# Designing an antibody against a bacterial DUF4041 domain

Gln104 stands out on this target. It is a polar residue on a helix, and several heavy-chain residues of the starting antibody gather around it. The target is a DUF4041 domain-containing protein from bacteria.

Target sequence: MLDELADEFGYMQAGMELKKARERTRLMISTRTAATCDYVEAVRSMTAINFVADAFNGKVDTVLTNVKHDNYGTLAQQIKDAYALVNHLGKPFKDARILPEYLQARLEELHWATVAHELKMKEREWTCYI

Starting antibody, heavy chain then light chain: VH: EVQLVESGGGLVQPGGSLRLSCAASGFFIIINIMSWVRQAPGKGLEWVATIFSVVDIIYYLDSVKGRFTISRDSSKNTLYLQMNSLRAEDTAVYYCAPLFSWPSNYWGQGTLVTVSS VL: DIQMTQSPSSLSASVGDRVTITCKASQNVKALLAWYQQKPGKAPKTLIYLRGLLATGVPSRFSGSGSGTDFTLTISSLQPEDFATYFCLQYLSYPRTFGQGTKVEIK

Modelled complex:
């Protein structure tokens, strides 16, 4: 997947796709649609949603700081593991959980960050030879 | 420019099979969440299936589980719907759409599936 | 499953009218509500996502609002190209469910 996309995209295109992915993430957070739960009462519902979202986002944000050459698969698995763990821990709180659309959005963000990193590294190698 | 083109519809007897295709240009199916939505003649819209792209998550409408299979081919940038054991109530125009890909405004033109004796 | 109920099922209006269509969810769907437009013989077109955000290329006369169960699509000044059927969709839960549709006809 990464190699196919890198062959078809330049660095500018990858940066634009990353910007779109980050905006999607911001929007889901600001509209409180990254997570849900089955509490009816508003304060309990908001508290449960905020807990699982904060736990997941904290783990994902750390993973995103570790983008390096050729490590997408490892980082993607760490995000998927965090999703499974957070949703497991959220079950007793009226099934507080991260929505799979948000997992997809954060993995798209990782994907484009990795593609942009790879293309930037290739550009720097070329410049060093000049 | 984004384009989605469905194909593979036709007339088939009950119990038969069809494979629908949705060819995409202007964006990558491998990265986007993709859905099939159908519309029986003179009726409303009904969601059929969704495939996630960067995670292995697939959802189906209960009435099509076990009969329909959603899939994709990244090398052809194409979404598929394999429809087996077709029934009269599956008669509809079938659309592909990236329902989760905001702020996108794309649906395919649809392909008609007719299941009749 | 979350049921989506639209009202009215049809309406007649004149160019320039303000049109309001409602959609009720049987459960709280948060802001995960979209609106679609479909003209006869054509594919649907996304109008609104996340309850109130306009899809690309959608005119500003369209707006969406609502709570977690009660949602409204408003066309502030109806134009000739707006005569169509409109559907809401909840996308919080699977199965994804559409409302039954509202047909907007010329008076």
């Amino acid at each position: 997947m990464l190699d196919e996309l890198a062959d078809e995209f330049g660095y500018m295109q990858a940066g634009m796709e990353l910007k779109k992915a980050r905006e999607r993430t911001r929007l889901m957070i600001s509209t409180r649609t990254a997570a849900t739960c089955d509490y009816v009462e508003a304060v309990r519902s908001m508290t449960a949603i905020n807990f699982v979202a904060d736990a997941f986002n904290g783990k994902v944000d750390t993973v995103l700081t570790n983008v390096k050459h050729d490590n997408y698969g490892t980082l993607a698995q760490q995000i998927k593991d965090a999703y499974a763990l957070v949703n497991h821990l959220g079950k007793p709180f009226k099934d507080a959980r991260i929505l799979p659309e948000y997992l997809q959005a954060r993995l798209e963000e990782l994907h484009w960050a990795t593609v942009a990193h790879e293309l930037k590294m290739k550009e720097r190698e070329w410049t060093c030879y000049i | 420019e984004v384009q989605l083109v469905e194909s593979g519809g036709g007339l088939v007897q009950p119990g038969g099979s069809l494979r629908l295709s949705c060819a995409a240009s202007g964006f990558f199916i491998i990265i986007n969440i993709m859905s099939w939505v159908r519309q029986a003649p003179g009726k409303g819209l009904e969601w059929v299936a969704t495939i996630f792209s960067v995670v292995d998550i697939i959802y189906y409408l209960d009435s099509v589980k076990g009969r329909f299979t959603i899939s994709r081919d990244s090398s052809k940038n194409t979404l598929y719907l394999q429809m087996n054991s077709l029934r009269a109530e599956d008669t509809a125009v079938y659309y592909c759409a990236p329902l989760f890909s905001w702020p996108s405004n794309y649906w395919g033109q649809g392909t008609l599936v007719t299941v009749s004796s | 499953d979350i049921q989506m109920t639209q009202s009215p099922s049809s309406l007649s209006a004149s160019v320039g009218d303000r049109v309001t269509i409602t959609c009720k969810a049987s459960q709280n769907v948060k802001a995960l509500l979209a609106w679609y437009q479909q003209k006869p013989g054509k594919a649907p077109k996304t109008l609104i996502y996340l309850r109130g955000l306009l899809a690309t290329g959608v005119p500003s006369r369209f707006s969406g609002s609502g709570s977690g169960t009660d949602f409204t699509l408003t066309i502030s000044s109806l134009q000739p190209e707006d005569f169509a059927t409109y559907f809401c969709l909840q996308y919080l839960s699977y199965p994804r469910t559409f409302g039954q549709g509202t047909k907007v006809e010329i008076k």

Residues are numbered sequentially along each chain, so antibody numbers may differ from the usual schemes. H1 to H3 and L1 to L3 are the binding loops of the heavy and light chains.

Around Gln104 lie other helix residues: Glu101, Leu107, Glu108, His111 and Trp112. The heavy chain covers this stretch, with Phe52 on Pro100, Glu101 and Gln104, while its Trp102 reaches a second helix at Arg24, Leu27 and Met28. The light chain sits over Leu27, Thr33, Thr36 and Leu99, and its Arg96 forms a salt bridge with target Glu101.

Every structure and outcome here is computed: the results are predicted changes in binding, and nothing was measured. Each trial is compared with the incumbent, the best design so far.

1. Trial 1 makes the edits V54L in heavy-chain loop H2 and S104E in H3. The new design outperforms the start in silico and becomes the incumbent. Val54 packs on target Gln104 and Leu107, and its backbone hydrogen-bonds to Gln104. Leu54 keeps all of that and adds packing on Glu108. Residue 104 of the heavy chain has no steady target contact before or after. The larger greasy side chain at 54 probably helps, although the edits came together and nearby Ser53 loses its hydrogen bonds to Gln104.

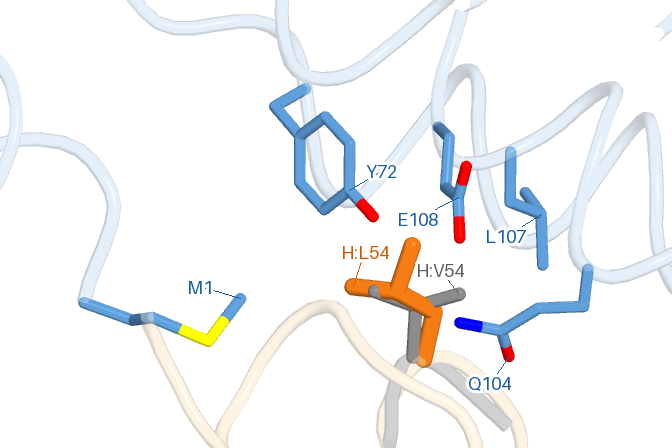
Heavy-chain V54L, with the old side chain in gray, the new one in orange and target residues Met1, Tyr72, Gln104, Leu107 and Glu108 in blue. The close-ups each come from a single predicted structure, whose polar contacts are dashed; the text goes by what most predictions agree on, which may be fewer bonds.

2. Trial 2 joins two H2 edits in the heavy chain, F52V + I57Y. Predicted affinity decreases, so the incumbent stays. Phe52 packs on target Pro100, Glu101 and Gln104, whereas Val52 keeps only Gln104. Ile57 brushes Tyr83, Pro100 and Leu103, and Tyr57 settles on Tyr83 alone. The smaller side chain at 52 likely gives up useful surface, but the trial cannot separate that from the effect of Tyr57.

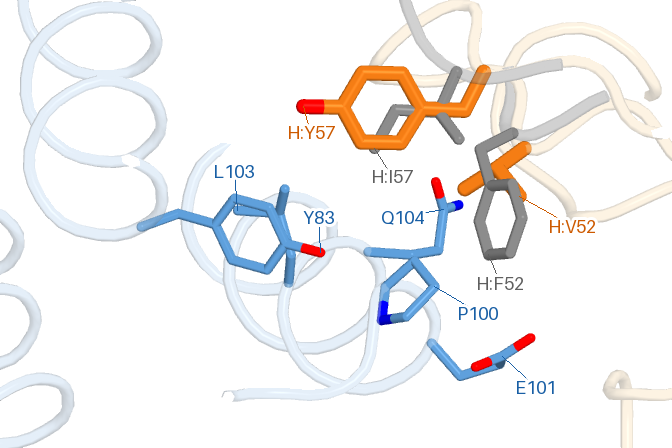
Heavy-chain F52V and I57Y, near target residues Tyr83, Pro100, Glu101, Leu103 and Gln104.

3. Trial 3 pairs N32Y in heavy-chain H1 with K30R in light-chain L1. By the model, this version is more likely to bind, and it takes over as the incumbent. Asn32 makes only faint contact with target Gln104 and Glu108, while Tyr32 packs on Glu108. On the light chain, Lys30 is loosely placed near Thr36, Cys37 and Ser45. Arg30 hydrogen-bonds to Thr36, Ser45 and the backbone of Cys37. Both edits turn weak contacts into firmer ones, which plausibly explains the gain without showing which matters more.

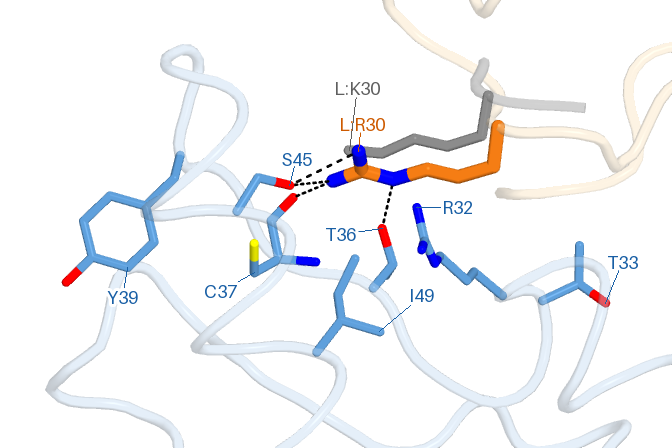
Light-chain K30R, near target residues Arg32, Thr33, Thr36, Cys37, Tyr39, Ser45 and Ile49.

4. Trial 4 tests L54E in H2 and W102S in H3, both in the heavy chain. The result underperforms the incumbent by a wide margin in silico and is dropped. Glu54 gains a hydrogen bond to target Tyr72 and still packs on Gln104 and Leu107, but loses the packing on Glu108. Trp102 packs on Arg24 and Leu27, and Ser102 merely grazes Arg24. The loss of a large aromatic side chain is a likely contributor, though placing an acid at 54, in an area that includes Glu108, may also cost something.

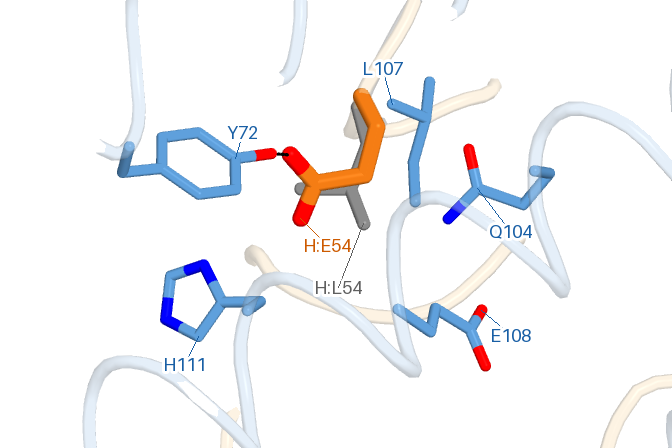
Heavy-chain L54E, near target residues Tyr72, Gln104, Leu107, Glu108 and His111.

5. Trial 5 combines Y32H in heavy-chain H1 with L50F in light-chain L2. This pair is less likely to bind, by the model, and the incumbent holds. Tyr32 packs on target Glu108, while His32 has only slight contact with Glu108 and Gln104. Light-chain Leu50 packs on Leu27 and Thr33, and Phe50 moves to Met28 instead. Both positions give up existing contacts, a reasonable explanation for the drop, but the share of each is unknown.

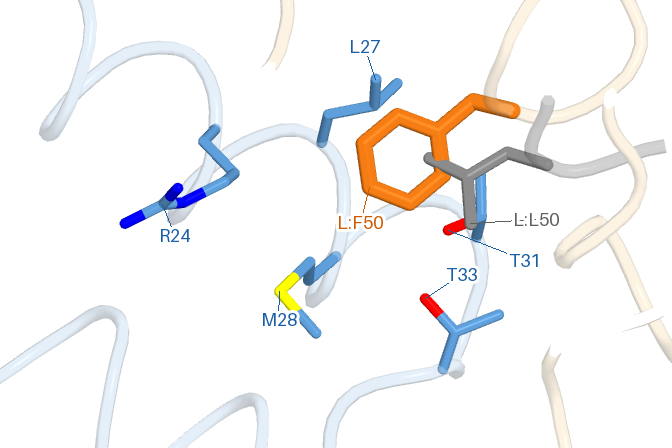
Light-chain L50F, near target residues Arg24, Leu27, Met28, Thr31 and Thr33.

6. Trial 6 brings together I57L in heavy-chain H2 and R96D in light-chain L3. In silico it underperforms, and the incumbent is kept. Leu57 packs on target Pro100, which Ile57 only brushes. Light-chain Arg96 forms a salt bridge with Glu101, and Asp96 has no steady contact. Swapping a positive charge for a negative one beside an acidic residue likely outweighs the small gain at 57.

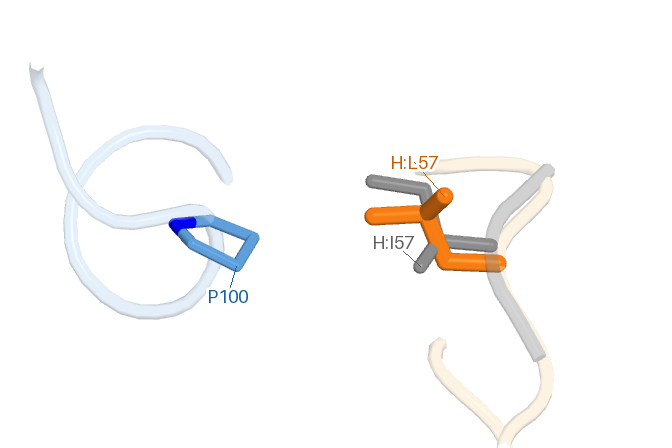
Heavy-chain I57L, near target residue Pro100.

7. Trial 7 makes Y59D in heavy-chain H2 and A31R in light-chain L1. Predicted affinity is essentially unchanged, so the incumbent remains. Tyr59 has a faint contact with target Pro100, which Asp59 loses. Light-chain Ala31 lightly touches Thr31 and Thr33, and Arg31 packs on Thr31. With so little contact at either position beforehand, a muted response is unsurprising, though opposing effects could also cancel.

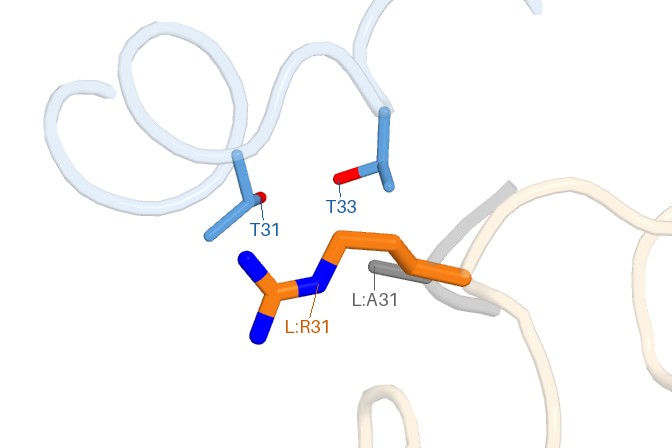
Light-chain A31R, near target residues Thr31 and Thr33.

8. Trial 8 changes H2 and H3 of the heavy chain with L54Y + F100L. The model sees no clear difference, and the incumbent is retained. Tyr54 keeps the packing of Leu54 on target Gln104, Leu107 and Glu108 and adds His111, but its backbone no longer hydrogen-bonds to Lys80. Phe100 packs on Glu101, and Leu100 has no steady contact. Ile31 also loses contacts with Gln104 and His111. The added aromatic surface may be offset by these losses.

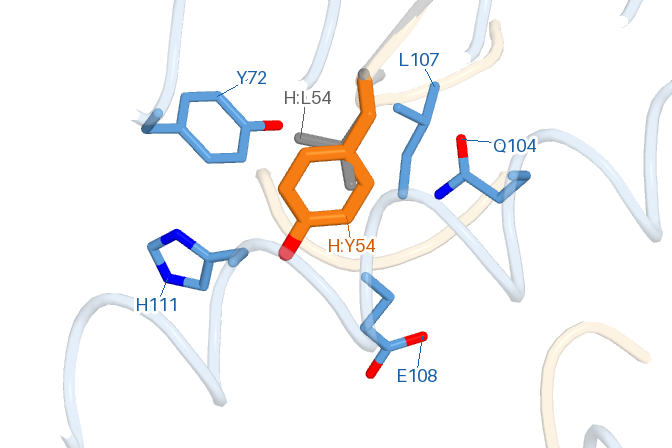
Heavy-chain L54Y, near target residues Tyr72, Gln104, Leu107, Glu108 and His111.

9. Trial 9 applies I31V in H1 and F52Y in H2 of the heavy chain. It is less likely to bind, by the model, leaving the incumbent in place. Val31 keeps the backbone hydrogen bond to target Gln104 and the packing on His111, exchanging Glu108 for Trp112. Tyr52 gains a hydrogen bond to Glu101 but loses packing on Gln104. Meanwhile, light-chain Tyr94 loses its own hydrogen bond to Glu101, and heavy-chain Ser53 loses one to Gln104. The new polar contact probably does not repay those losses.

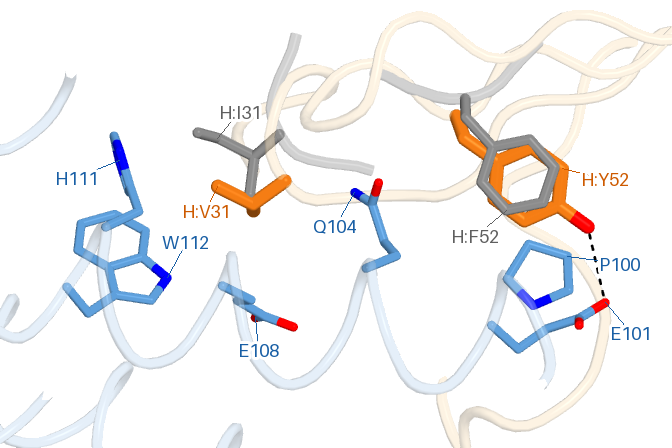
Heavy-chain I31V and F52Y, near target residues Pro100, Glu101, Gln104, Glu108, His111 and Trp112.

10. Trial 10 puts F52Y in H2 together with W102S in H3, again in the heavy chain. Predicted affinity decreases sharply, and the incumbent stands. Tyr52 makes the same exchange as in trial 9, a hydrogen bond to target Glu101 for packing on Gln104. Ser102 loses all steady contact where Trp102 packs on Arg24 and Leu27. The small polar serine cannot replace that aromatic surface, which likely contributes to the large drop.

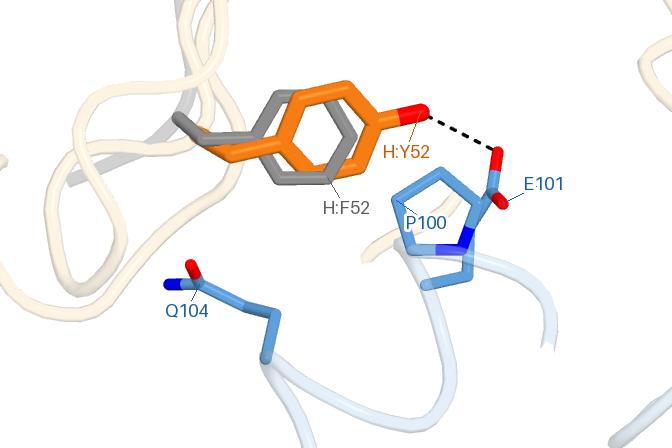
Heavy-chain F52Y, near target residues Pro100, Glu101 and Gln104.

11. Trial 11 couples W102R in heavy-chain H3 with L92Y in light-chain L3. The design performs about as well as the incumbent in silico, so nothing is carried forward. Arg102 gives up the packing on target Leu27 and sits close to Arg24, a like charge, but forms a salt bridge with Glu108. Light-chain Tyr92 gains a hydrogen bond to Thr36 and loses packing on Leu99. The new salt bridge may compensate for the lost aromatic packing.

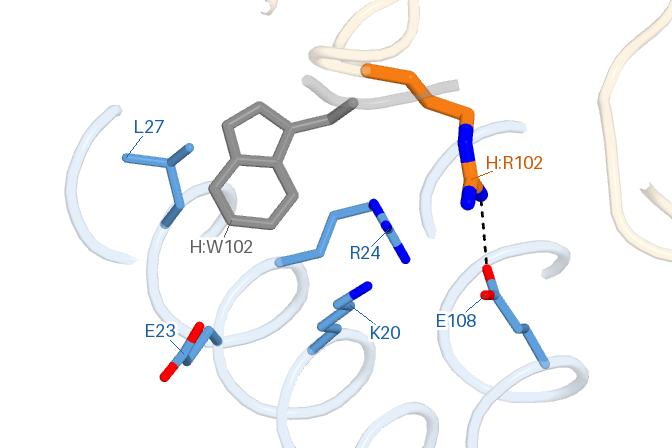
Heavy-chain W102R, near target residues Lys20, Glu23, Arg24, Leu27 and Glu108.

12. Trial 12 introduces S53N in heavy-chain H2 and L32H in light-chain L1. Predicted affinity increases, and this design becomes the incumbent. Ser53 hydrogen-bonds to target Gln104, whereas Asn53 barely reaches it. Light-chain Leu32 packs on Thr33; His32 keeps that, adds Leu99 and hydrogen-bonds to the backbone of Thr33. Heavy-chain Phe28, Ile31 and Tyr32 also gain contacts with Trp112. The polar, aromatic histidine is a plausible source of the gain, but the pairing leaves this unproven.

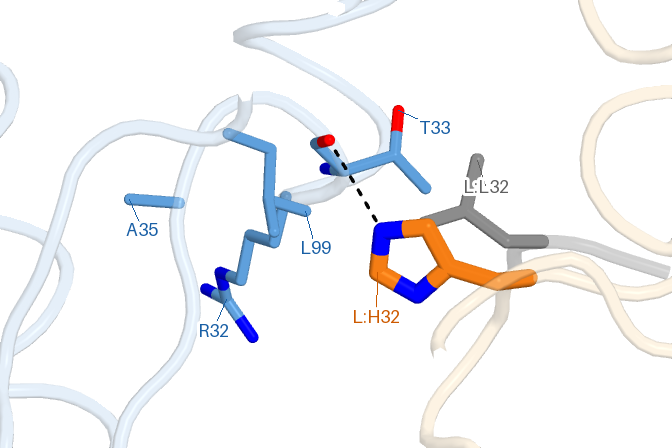
Light-chain L32H, near target residues Arg32, Thr33, Ala35 and Leu99.

13. Trial 13 tries F28Y in H1 and L54F in H2 of the heavy chain. It falls far behind the incumbent in silico and is rejected. Phe28 packs on target Trp112, while Tyr28 shifts to Phe9. Phe54 packs more widely than Leu54, adding Met1 and His111, but loses the backbone hydrogen bond to Lys80. Ile31 and Tyr32 lose contacts with Gln104, His111 and Glu108. These contacts do not settle why the drop is so large.

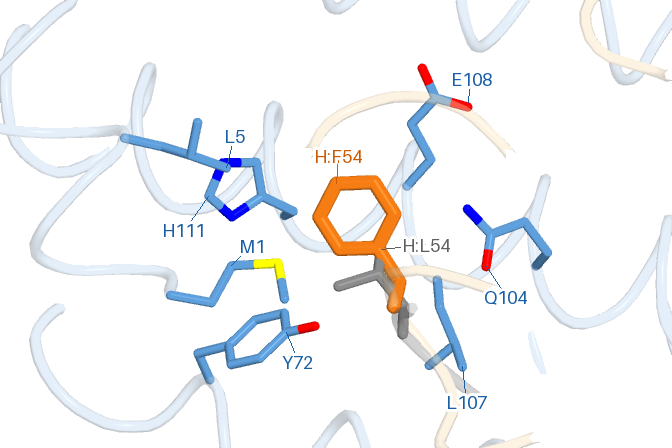
Heavy-chain L54F, near target residues Met1, Leu5, Tyr72, Gln104, Leu107, Glu108 and His111.

14. Trial 14 sets S101E in heavy-chain H3 beside L53W in light-chain L2. The model rates it level with the incumbent, which stays. Ser101 lightly touches target Met28, and Glu101 of the heavy chain lies close to target Glu108, a like charge. Light-chain Trp53 keeps the packing on Leu27 and adds Thr31. The extra aromatic surface may be balanced by the unfavorable charge pairing.

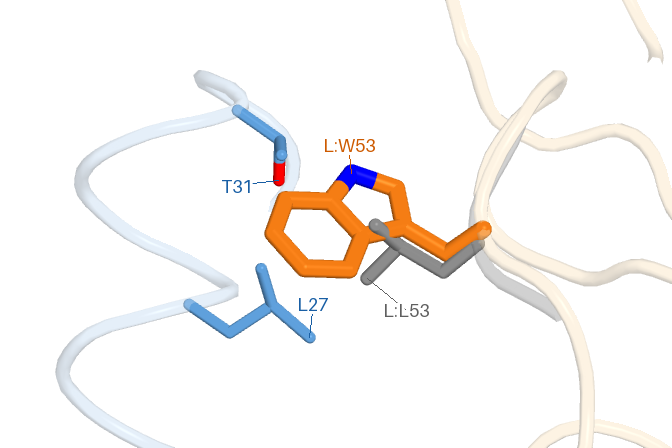
Light-chain L53W, near target residues Leu27 and Thr31.

15. Trial 15 alters only the light chain, with R30K in L1 and L50Y in L2. Predicted affinity shows no clear change, and the incumbent is kept. Arg30 hydrogen-bonds to target Thr36 and the backbones of Cys37 and Tyr39. Lys30 keeps the Tyr39 bond, gains one to Ser45 and still packs on Ile49. Tyr50 trades Leu27 for Met28 and Thr31 while holding Thr33. Similar charge at 30 and exchanged contacts at 50 fit the flat result.

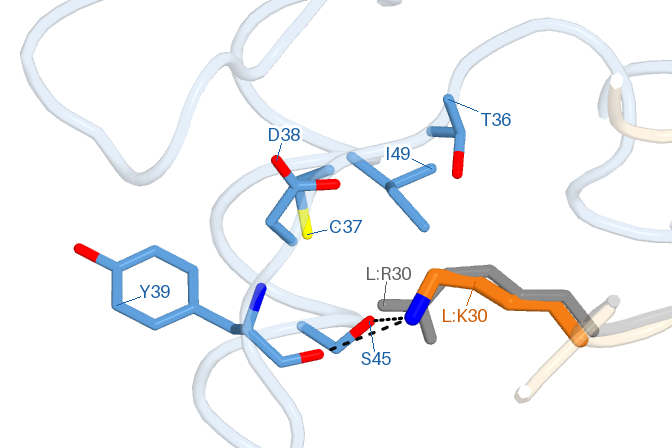
Light-chain R30K, near target residues Thr36, Cys37, Asp38, Tyr39, Ser45 and Ile49.

The best design overall is the one from trial 12, carrying V54L, S104E, N32Y and S53N in the heavy chain and K30R and L32H in the light chain. By the model, it is far more likely to bind than the start.

Final antibody, heavy chain then light chain: VH: EVQLVESGGGLVQPGGSLRLSCAASGFFIIIYIMSWVRQAPGKGLEWVATIFNLVDIIYYLDSVKGRFTISRDSSKNTLYLQMNSLRAEDTAVYYCAPLFSWPENYWGQGTLVTVSS VL: DIQMTQSPSSLSASVGDRVTITCKASQNVRAHLAWYQQKPGKAPKTLIYLRGLLATGVPSRFSGSGSGTDFTLTISSLQPEDFATYFCLQYLSYPRTFGQGTKVEIK

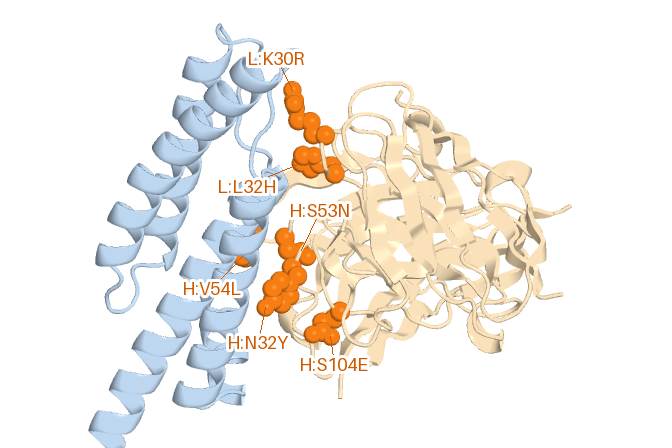
The whole final complex, with the target in pale blue, the antibody in pale orange and the side chains that differ from the start as orange spheres.

What this target wants, according to the predictions, is a heavy chain that covers the helix around Gln104 with greasy and aromatic side chains. Phenylalanine is favored at heavy-chain 52, since every design with valine or tyrosine there scores lower, always alongside another edit. Leucine suits 54; tyrosine looks tolerable, while the designs with glutamate or phenylalanine fall far behind, again in company. Tyrosine at 32 is favored over asparagine and histidine for its packing on Glu108.

At heavy-chain 102, a large side chain that can reach the target appears important. Both designs with serine drop sharply, while arginine, with its salt bridge to Glu108, holds level in its one pairing.

On the light chain, a positive charge at 96 is favored opposite Glu101, and aspartate is best avoided. Position 30 suits a long, positively charged side chain that can hydrogen-bond around Thr36 to Tyr39, with arginine and lysine perhaps interchangeable. Histidine at 32 looks promising beside Thr33 and Leu99. Leucine at 50 is a safe choice, with tyrosine possibly acceptable and phenylalanine doubtful.

Because the edits came in pairs, these are leanings rather than proofs. They also show that a new contact is no guarantee of stronger predicted binding: what it displaces matters too.